# Reshaping a nanobody's loops against an AraC-type domain

The target is a protein from Balneolales that contains an AraC-type arabinose-binding/dimerisation domain. The site is a set of β-strands and their neighbouring loops, with a mix of hydrophobic, polar and charged side chains. The binder is a nanobody (VHH).

Target sequence: MAVRCEITYPSGDQFPERGILSETVHKNDHTALVVMHLAPGEELNEHTSKFPVWIQTMDGQGVLKTPTEEHEMRPGTWIFLNPSEEHAVYPSGDRILRFALVIMK

Starting binder: QVQLVESGGGLVQAGGSLRLSCAASGFTFRNNDMAWYRQAPGKEREWVAAISDSGGTTKYADSVKGRFTISRDNAKNTVYLQMNSLKPEDTAVYYCYVEIYIDYWGQGTQVTVSA

Backbone model:
């Protein structure tokens, strides 16, 4: 049964001109919902997640790279990553890349 | 961008005290658990203490329990490590840490405890 219905918005209309903004929208013992905002030219360097994660692109465009694959990130795209899968994220073009992470603990 | 900046390290005699600070920015500080790690020369980085997002739950490595206290001030986006009864084996670089989607580490602050 659903615990509760929660309507959650990212922190207002803040859009970084530079750098990366990480917004934890919700978390509990089982999951976390995070929205990432990557300014053009920024990147998330090669890394892994301790937990399985779904990534959904919300706005902008980018590429998610693994050692063996490249995946386009366009609004609506879903990418699933197992724990320990090394990946990096690169915004494309001159728009902010914004994506949601559903982290399953 | 996510940044963690540690300060407060230094040289102290055994039995003394230091208080470390970690200033955080670029993420929703109040929604994330924080931790301190340390790395002594020639050793693996090891966990020291953790504190929940609200500050209501704290956890410590056995080697520091009773001597170290982790705390946070969500209004200042800052986490602290109060280190009392310091021993030479506490000598290490101390790192502030948060895991959101990926691991974020500060640059570290050196703590040296002399006999």
């Amino acid at each position: 049964m659903a615990v509760r219905c929660e309507i959650t918005y990212p922190s207002g209309d803040q859009f970084p001109e530079r750098g990366i903004l990480s917004e934890t929208v919700h978390k509990n013992d089982h999951t976390a919902l995070v929205v990432m905002h990557l300014a053009p030219g920024e990147e998330l360097n090669e890394h892994t997640s301790k937990f399985p994660v779904w990534i959904q692109t919300m706005d902008g465009q980018g590429v998610l790279k693994t050692p063996t694959e490249e995946h386009e990130m366009r609004p609506g795209t879903w990418i699933f990553l197992n724990p320990s899968e090394e990946h990096a994220v690169y915004p494309s073009g001159d728009r902010i890349l914004r994506f949601a992470l559903v982290i399953m603990k | 961008q996510v940044q963690l900046v540690e300060s407060g390290g230094g040289l102290v005699q055994a039995g003394g005290s230091l208080r470390l600070s970690c200033a955080a920015s670029g993420f929703t500080f109040r929604n994330n658990d924080m931790a301190w790690y340390r790395q002594a020369p020639g050793k693996e980085r090891e966990w020291v203490a953790a504190i929940s997002d609200s500050g209501g739950t704290t956890k410590y490595a056995d080697s520091v329990k009773g001597r170290f206290t982790i705390s946070r001030d969500n209004a200042k986006n800052t986490v602290y490590l109060q280190m009392n009864s310091l021993k030479p084996e506490d000598t290490a670089v101390y790192y502030c840490y948060v895991e959101i989607y990926i691991d974020y580490w500060g640059q570290g602050t050196q703590v040296t405890v002399s006999a």

All structures here are predicted, and binding outcomes are computed from them, not measured. Numbering is sequential along each chain and follows no antibody scheme. Residues belong to the binder unless marked as the target's.

In the starting model, framework residue Q1 and CDR1 lie along the target strand from I20 to T24, largely through hydrogen bonds to its backbone. D33 in CDR1 and D53 in CDR2 form salt bridges with target K27, while CDR3 reaches target V34, L44, H47 and K50. Each step changes the best design so far, called the reference, and is judged against it.

## CDR1 on the strand and CDR3 beside target K50

Step 1 is F27W in CDR1, where the phenylalanine rests against target S22. With F27W, the predicted affinity of the binder for the target falls, and the starting design remains the reference. The variant has no reliable pose, so its contacts are unknown. The larger indole may be hard to fit beside the strand.

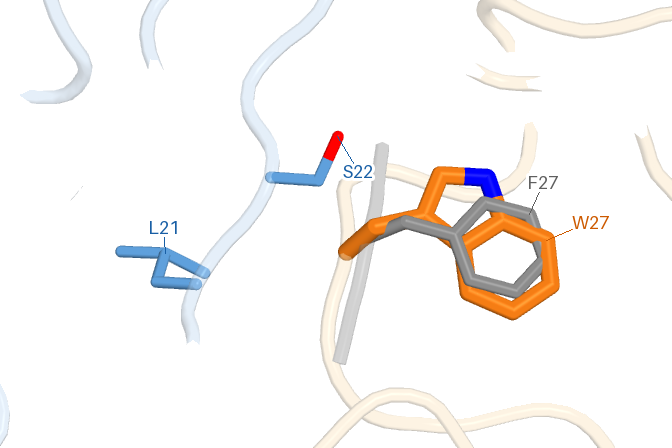
F27W near target L21 and S22, with the variant laid onto the earlier pose, the old side chain in gray, the new one in orange and target residues in blue. Each close-up shows one of several predicted models, with close polar atoms joined by dashes; a bond that most other predictions lack is treated as absent in the text.

Step 2 is E99D in CDR3, where the glutamate lies against target K50 and forms a salt bridge with it. Compared with the reference, E99D is predicted to bind more weakly, and it is dropped. No convincing complex emerges. Since the charge is preserved, the shorter reach may be the problem in this starting arrangement.

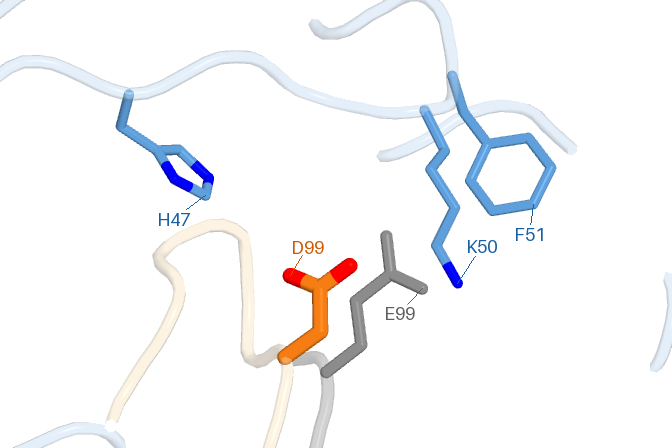
E99D with target H47, K50 and F51.

Step 3 is F27M + N31R + Y101D. F27 touches target S22, and N31, also in CDR1, contacts target T24 and hydrogen-bonds to its backbone. Y101 in CDR3 sits among target L44, H47, V53, H87 and L101, with a hydrogen bond to that H87. In the prediction the combined change seems to help, and it becomes the reference.

The binder shifts on the target. M27 only grazes target L21 and S22, R31 lies against target T24, and D101 touches target L101. D33 and D53 lose their hold on target K27, which now hydrogen-bonds to the backbone of E99, and D103 gains a salt bridge with target K50. Removing the bulky tyrosine may let CDR3 settle differently, but no single change can take the credit.

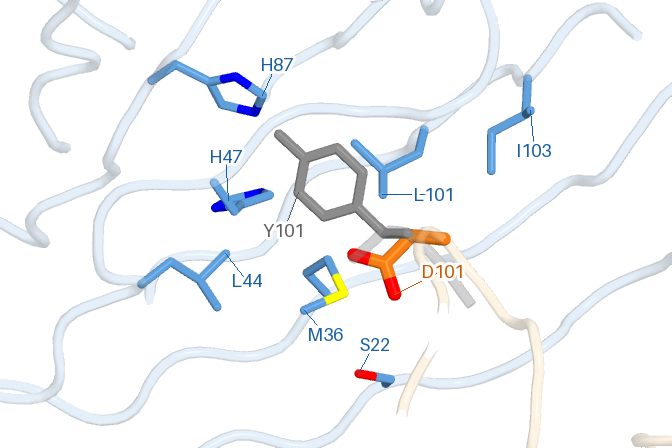
Y101D among target S22, M36, L44, H47, H87 and L101.

Step 4 tries E99D in the shifted pose, where E99 holds target K27 through its backbone and target K50 through its carboxylate. With E99D, the computed affinity stays about where it was, so the reference keeps E99. Aspartate makes both interactions, although Q1 loses its packing against target I20. Set beside step 2, this suggests that the length needed here depends on the pose.

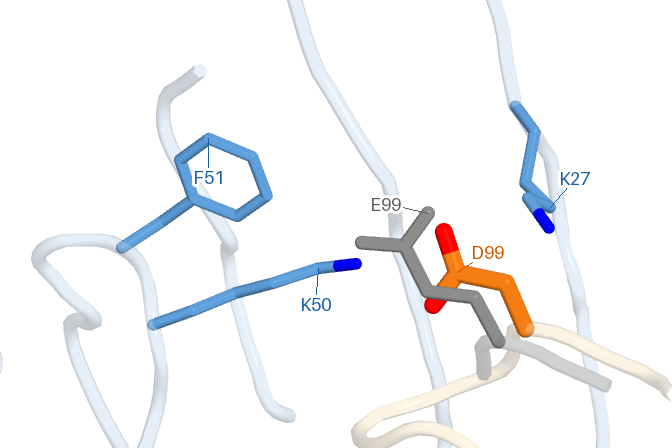
E99D with target K27, K50 and F51.

Step 5 is R30H in CDR1, where the arginine just brushes target S11. Against the reference, R30H is modelled as roughly equivalent and is not adopted. Histidine finds no lasting contact, and the arginine probably contributes too little at this stage to be missed.

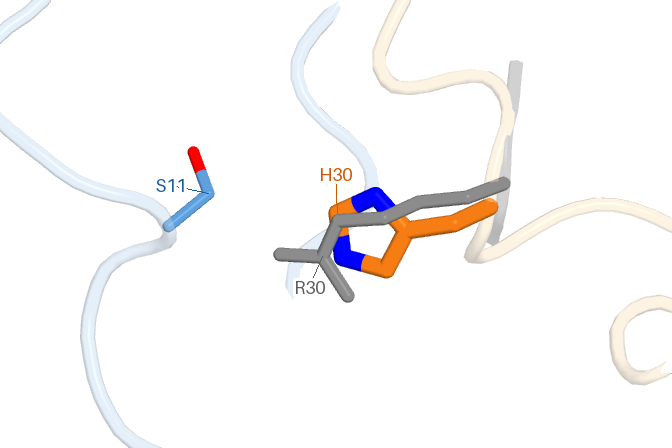
R30H near target S11.

Step 6 is M27F + E99D. M27 skims target L21 and S22, while E99 engages target K27 and K50. The change seems to do nothing for predicted binding, and the reference stands. F27 rests on target S22 again, and D99 keeps the backbone hydrogen bond to target K27 but lacks the salt bridge. As E99D alone is neutral here, phenylalanine and methionine look about equally suitable at position 27.

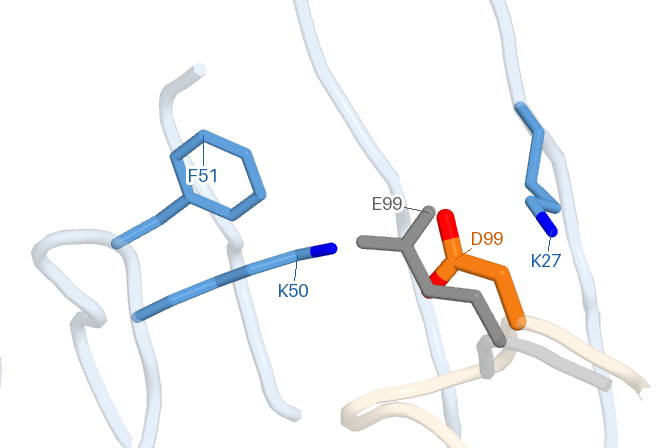
The E99D part of the pair, with target K27, K50 and F51.

Step 7 is M27T, replacing the same light contact with target L21 and S22. With M27T, the expected affinity falls sharply, and methionine stays. The variant cannot be placed with confidence. So faint a contact does not explain so large a loss. Perhaps this side chain supports the shape of CDR1 in a way that short, β-branched threonine cannot.

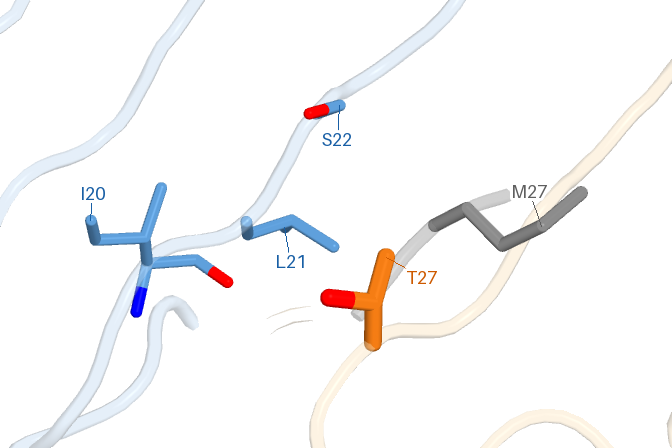
M27T laid onto the earlier pose, beside target I20, L21 and S22.

Step 8 is D103E in CDR3, where the aspartate pairs with target K50. D103E and the reference are predicted to bind about equally, so D103 remains. Glutamate forms the same salt bridge, probably because the flexible lysine can meet either length of acid.

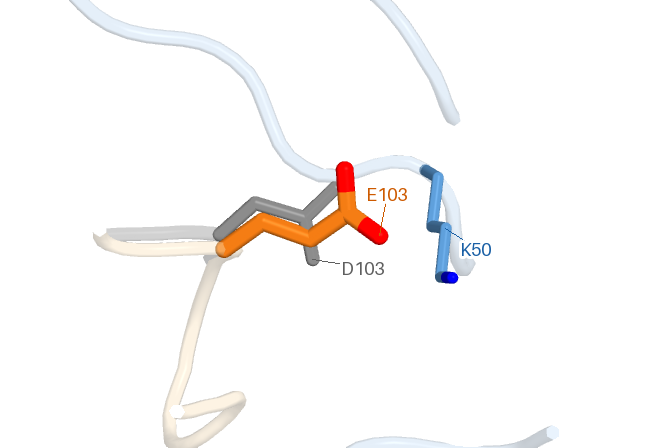
D103E beside target K50.

Step 9 is M27H + R30L + R31F, all in CDR1. M27 lightly touches target L21 and S22, R30 grazes target S11, and R31 rests on target T24. This change seems to hurt modelled binding badly and is discarded. There is no dependable pose to inspect. Leucine and phenylalanine offer no side-chain hydrogen bonds to this polar patch, and histidine may unsettle the loop, but these effects cannot be separated.

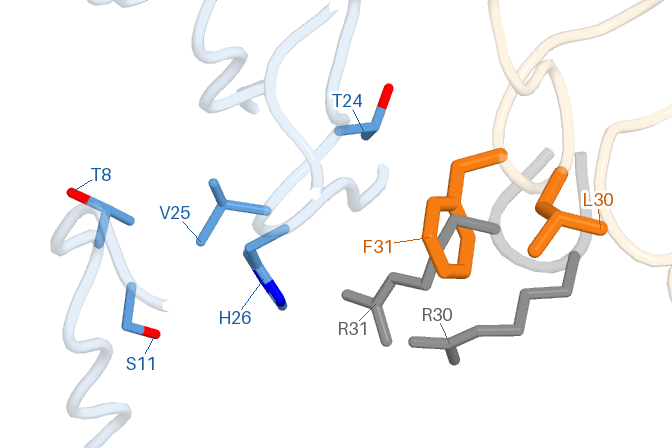
R30L + R31F near target T8, S11, T24, V25 and H26.

## CDR3 between target V34 and the H47 loop

Step 10 is I100M in CDR3, where the isoleucine nestles against target S22 and V34. With I100M, the predicted affinity drops steeply, and the reference is unchanged. The model gives no trustworthy placement. Both residues are hydrophobic, so the compact, branched shape of isoleucine probably matters, either for fitting the strands or for holding the loop.

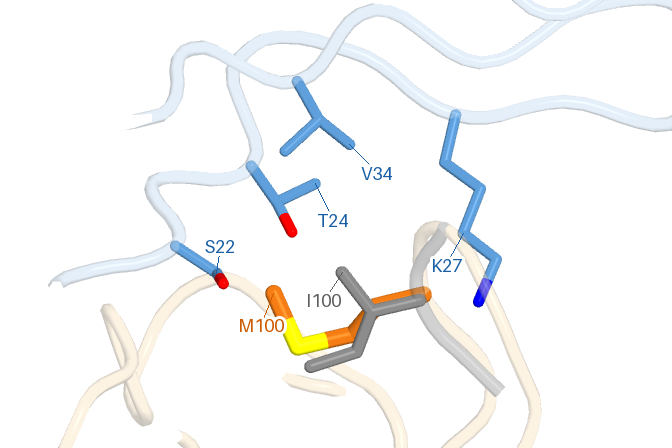
I100M with target S22, T24, K27 and V34.

Step 11 is I102R in CDR3, where the isoleucine makes only glancing contact with target T48. Relative to the reference, I102R is computed to bind more strongly, and it is carried forward. R102 lies against target H47. Elsewhere, R30 gains a hydrogen bond to the backbone of target S11, and Q1 loses its packing on target I20. The long, polar arginine appears to reach a part of the target loop that isoleucine misses in this pose.

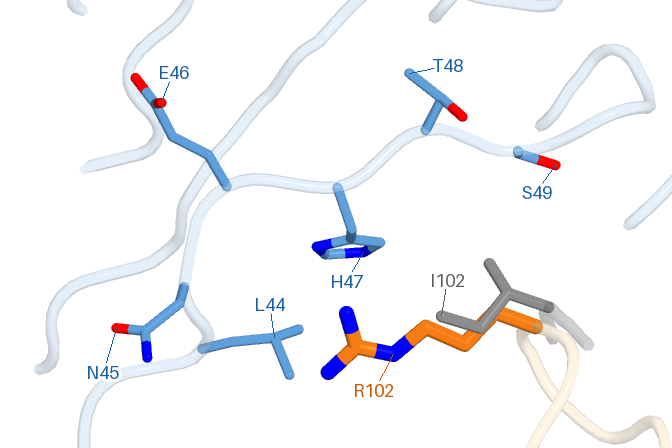
I102R beside the target stretch from L44 to S49, including H47.

Step 12 is I100E + D101Y + D103Q. I100 contacts target S22 and V34, D101 lies against target M36 and L101, and D103 pairs with target K50. The change seems to do great harm to predicted binding and is set aside. No clear binding mode remains. A charge facing hydrophobic target V34, a bulky ring at 101 and the loss of an acid beside the lysine could each contribute.

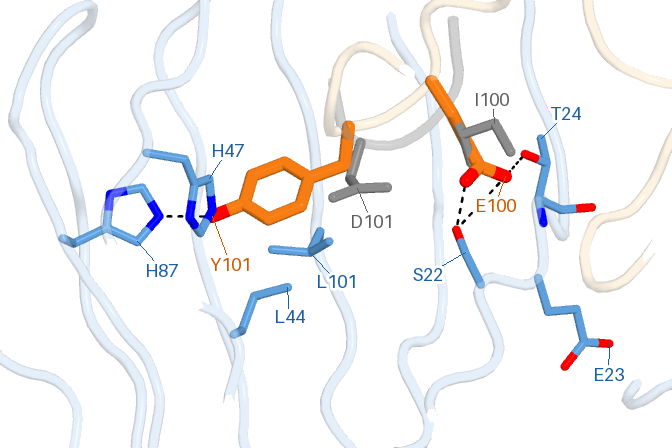
I100E + D101Y with target S22, T24, L44, H47, H87 and L101.

Step 13 is R31L + E99G + D101F. In the current reference, R31 hydrogen-bonds to the backbone of target Y9, P10 and T24 and touches target S11 and T24. E99 holds target K27 and K50, and D101 contacts target M36 and L101. With these changes, the modelled affinity falls a long way, and none is kept. The pose is unresolved. All three swaps remove charged groups, and glycine may also loosen CDR3, so the cause could lie with any of them.

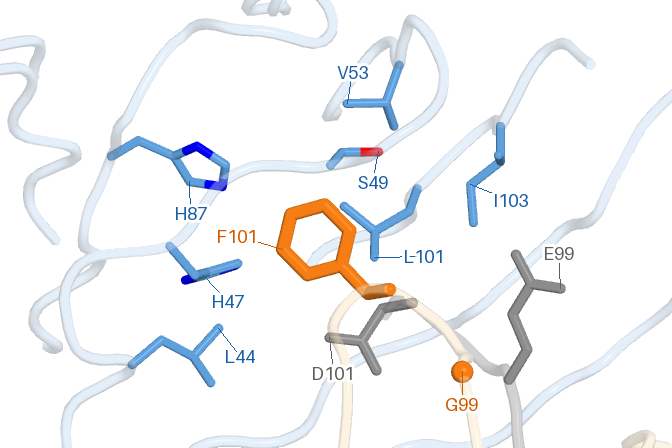
E99G + D101F with target L44, H47, S49, V53, H87 and L101.

Step 14 is E99D + D103E. Both existing acids form salt bridges with target K50, and the backbone of E99 also bonds to target K27. Against the reference, the pair is predicted to be stronger, and it becomes the new reference.

Both salt bridges persist, though the bond to target K27 is no longer seen. D101 gains a hydrogen bond to target S22 and leaves target L101. Exchanging the lengths of the acids may seat CDR3 a little differently. Each change alone is neutral in steps 4 and 8, but those designs lack R102, so the gain could come from the pairing or from the new background.

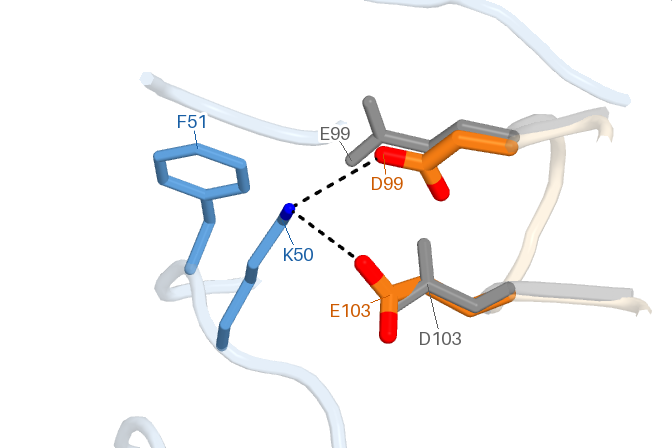
E99D + D103E beside target K50 and F51.

## Across the CDRs and the rim of the site

Step 15 is M27F + R31N + D101Y, which reverses the changes of step 3. M27 brushes target L21 and S22. R31 bonds to the backbone of target Y9, T24 and V25 and rests on target S11 and T24, while D101 bonds to target S22 and touches target M36. The reversal seems to hurt in the prediction, and the reference holds.

F27 contacts target S22, N31 reaches only target T24, and Y101 settles among target M36, L44, H47 and L101. T28 gains packing on target E23 but loses its hydrogen bond to target D13, and R30 loses its bond to target S11. The added aromatic packing apparently fails to make up for the thinner hydrogen-bond network.

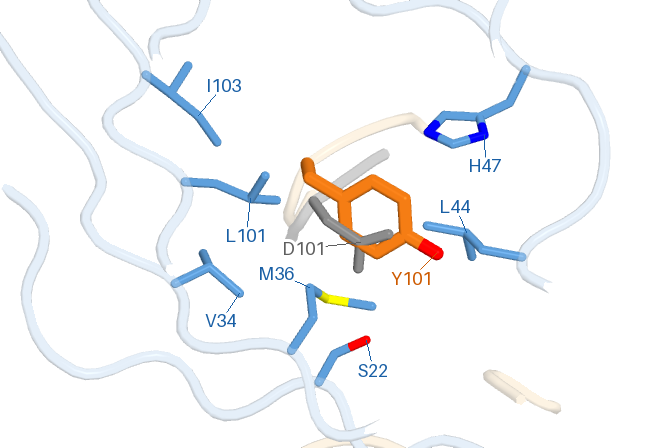
D101Y among target S22, V34, M36, L44, H47 and L101.

Step 16 is M27Q + D99S. M27 lies loosely by target L21 and S22, and D99 pairs with target K50. With this change, the computed affinity falls markedly, so both residues stay as they are. The variant yields no credible pose. Serine cannot form the salt bridge, and polar glutamine may support CDR1 poorly, but neither is tested alone.

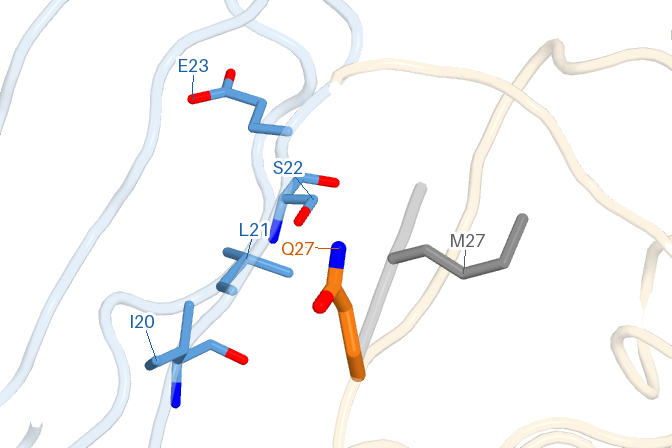
M27Q laid onto the earlier pose, along target I20 to E23.

Step 17 is T57D in CDR2, where the threonine has no regular contact with the target. Next to the reference, T57D is expected to be about equivalent and is not retained. Aspartate makes no lasting contact either, and is probably too far away for its charge to matter.

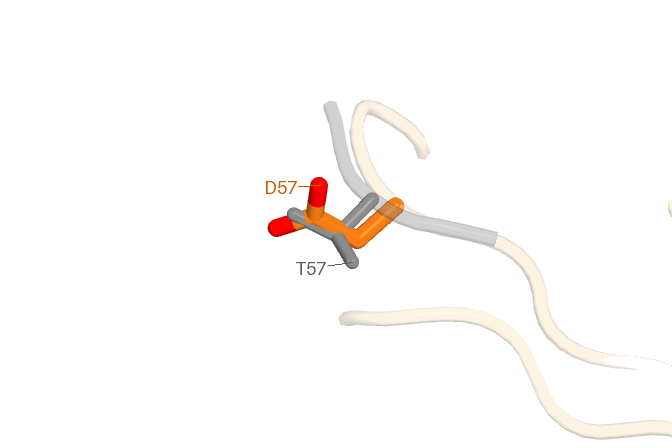
T57D, with no target residue close enough to be drawn.

Step 18 is R31N + D101Y + R102P. R31 bonds to the backbone of target Y9, T24 and V25, D101 engages target S22 and M36, and R102 both touches and hydrogen-bonds to target H47. The change seems to hurt predicted binding severely and is dropped. The model cannot settle on a pose. The first two swaps also appear in the milder loss of step 15, which hints that proline adds a cost by removing the arginine or constraining the backbone. The variants also differ at position 27, so this is uncertain.

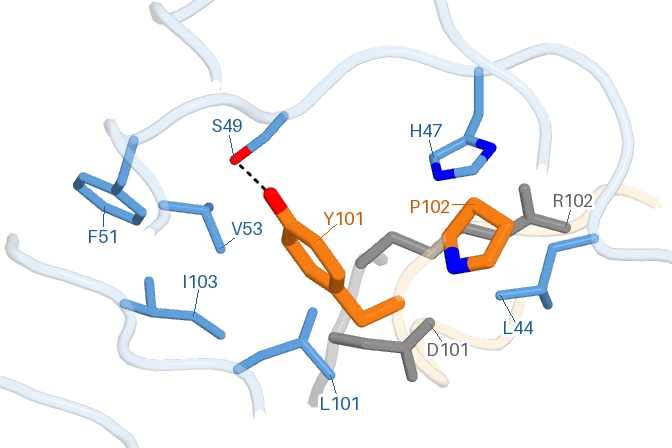
D101Y + R102P with target L44, H47, S49, F51, V53 and L101.

Step 19 is G26Y in CDR1, where the glycine shares a backbone-to-backbone hydrogen bond with target S22. With G26Y, the predicted affinity rises, and the variant becomes the reference. Y26 preserves that bond and lays its side chain against target I20. The ring probably covers hydrophobic surface that glycine leaves open.

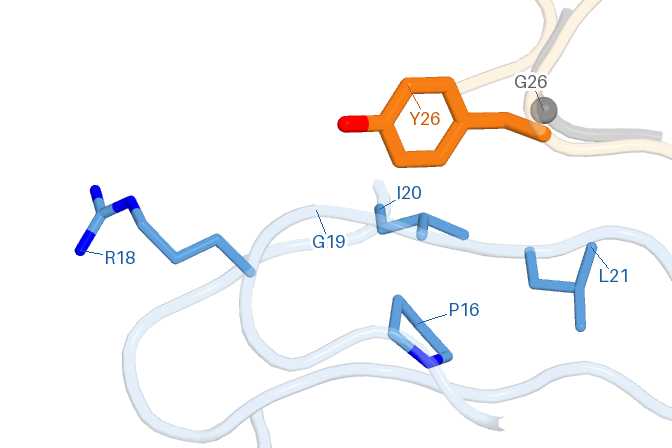
G26Y near target P16, R18, G19, I20 and L21.

## The whole interface

The best design is the one from step 19, which carries G26Y + F27M + N31R + E99D + Y101D + I102R + D103E. It is predicted to bind far better than the start, with moderate confidence in the modelled interface.

Final binder: QVQLVESGGGLVQAGGSLRLSCAASYMTFRRNDMAWYRQAPGKEREWVAAISDSGGTTKYADSVKGRFTISRDNAKNTVYLQMNSLKPEDTAVYYCYVDIDREYWGQGTQVTVSA

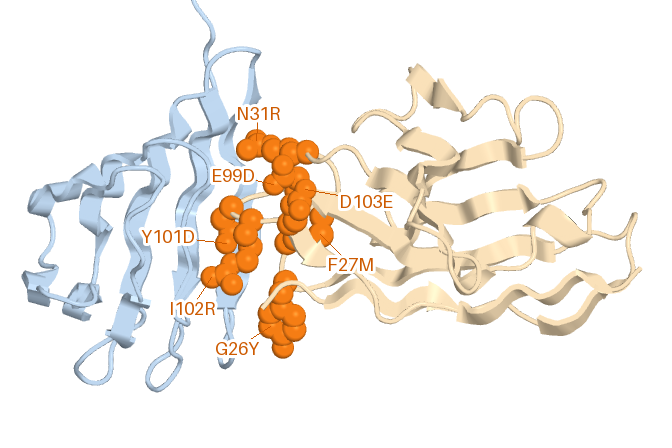
The final complex, with the target in pale blue, the binder in pale orange and side chains that differ from the start as orange spheres.

Along the target strand from I20 to V25, the predictions favor backbone pairing through Q1, Y26 and T28, with the aromatic ring at 26 covering target I20. Around this they favor hydrogen-bonding side chains: T28 for target D13, N32 for target T24, and arginines at 30 and 31 for the target backbone, although R31 is never tested alone and histidine is tolerated at 30 in an earlier design. Position 27 does best with methionine or phenylalanine despite its modest contact.

In CDR3, the predictions favor isoleucine at 100 against target V34, aspartate at 101 beside target S22 and M36, and arginine at 102 on target H47. Target K50 is best met by acids at both 99 and 103, here aspartate and glutamate respectively.

The predictions argue against tryptophan or threonine at 27 and methionine at 100. With less certainty, because the evidence comes from combined changes, they also disfavor hydrophobic residues at 31, a charge at 100, an aromatic ring at 101, proline at 102 and the removal of either acid beside target K50.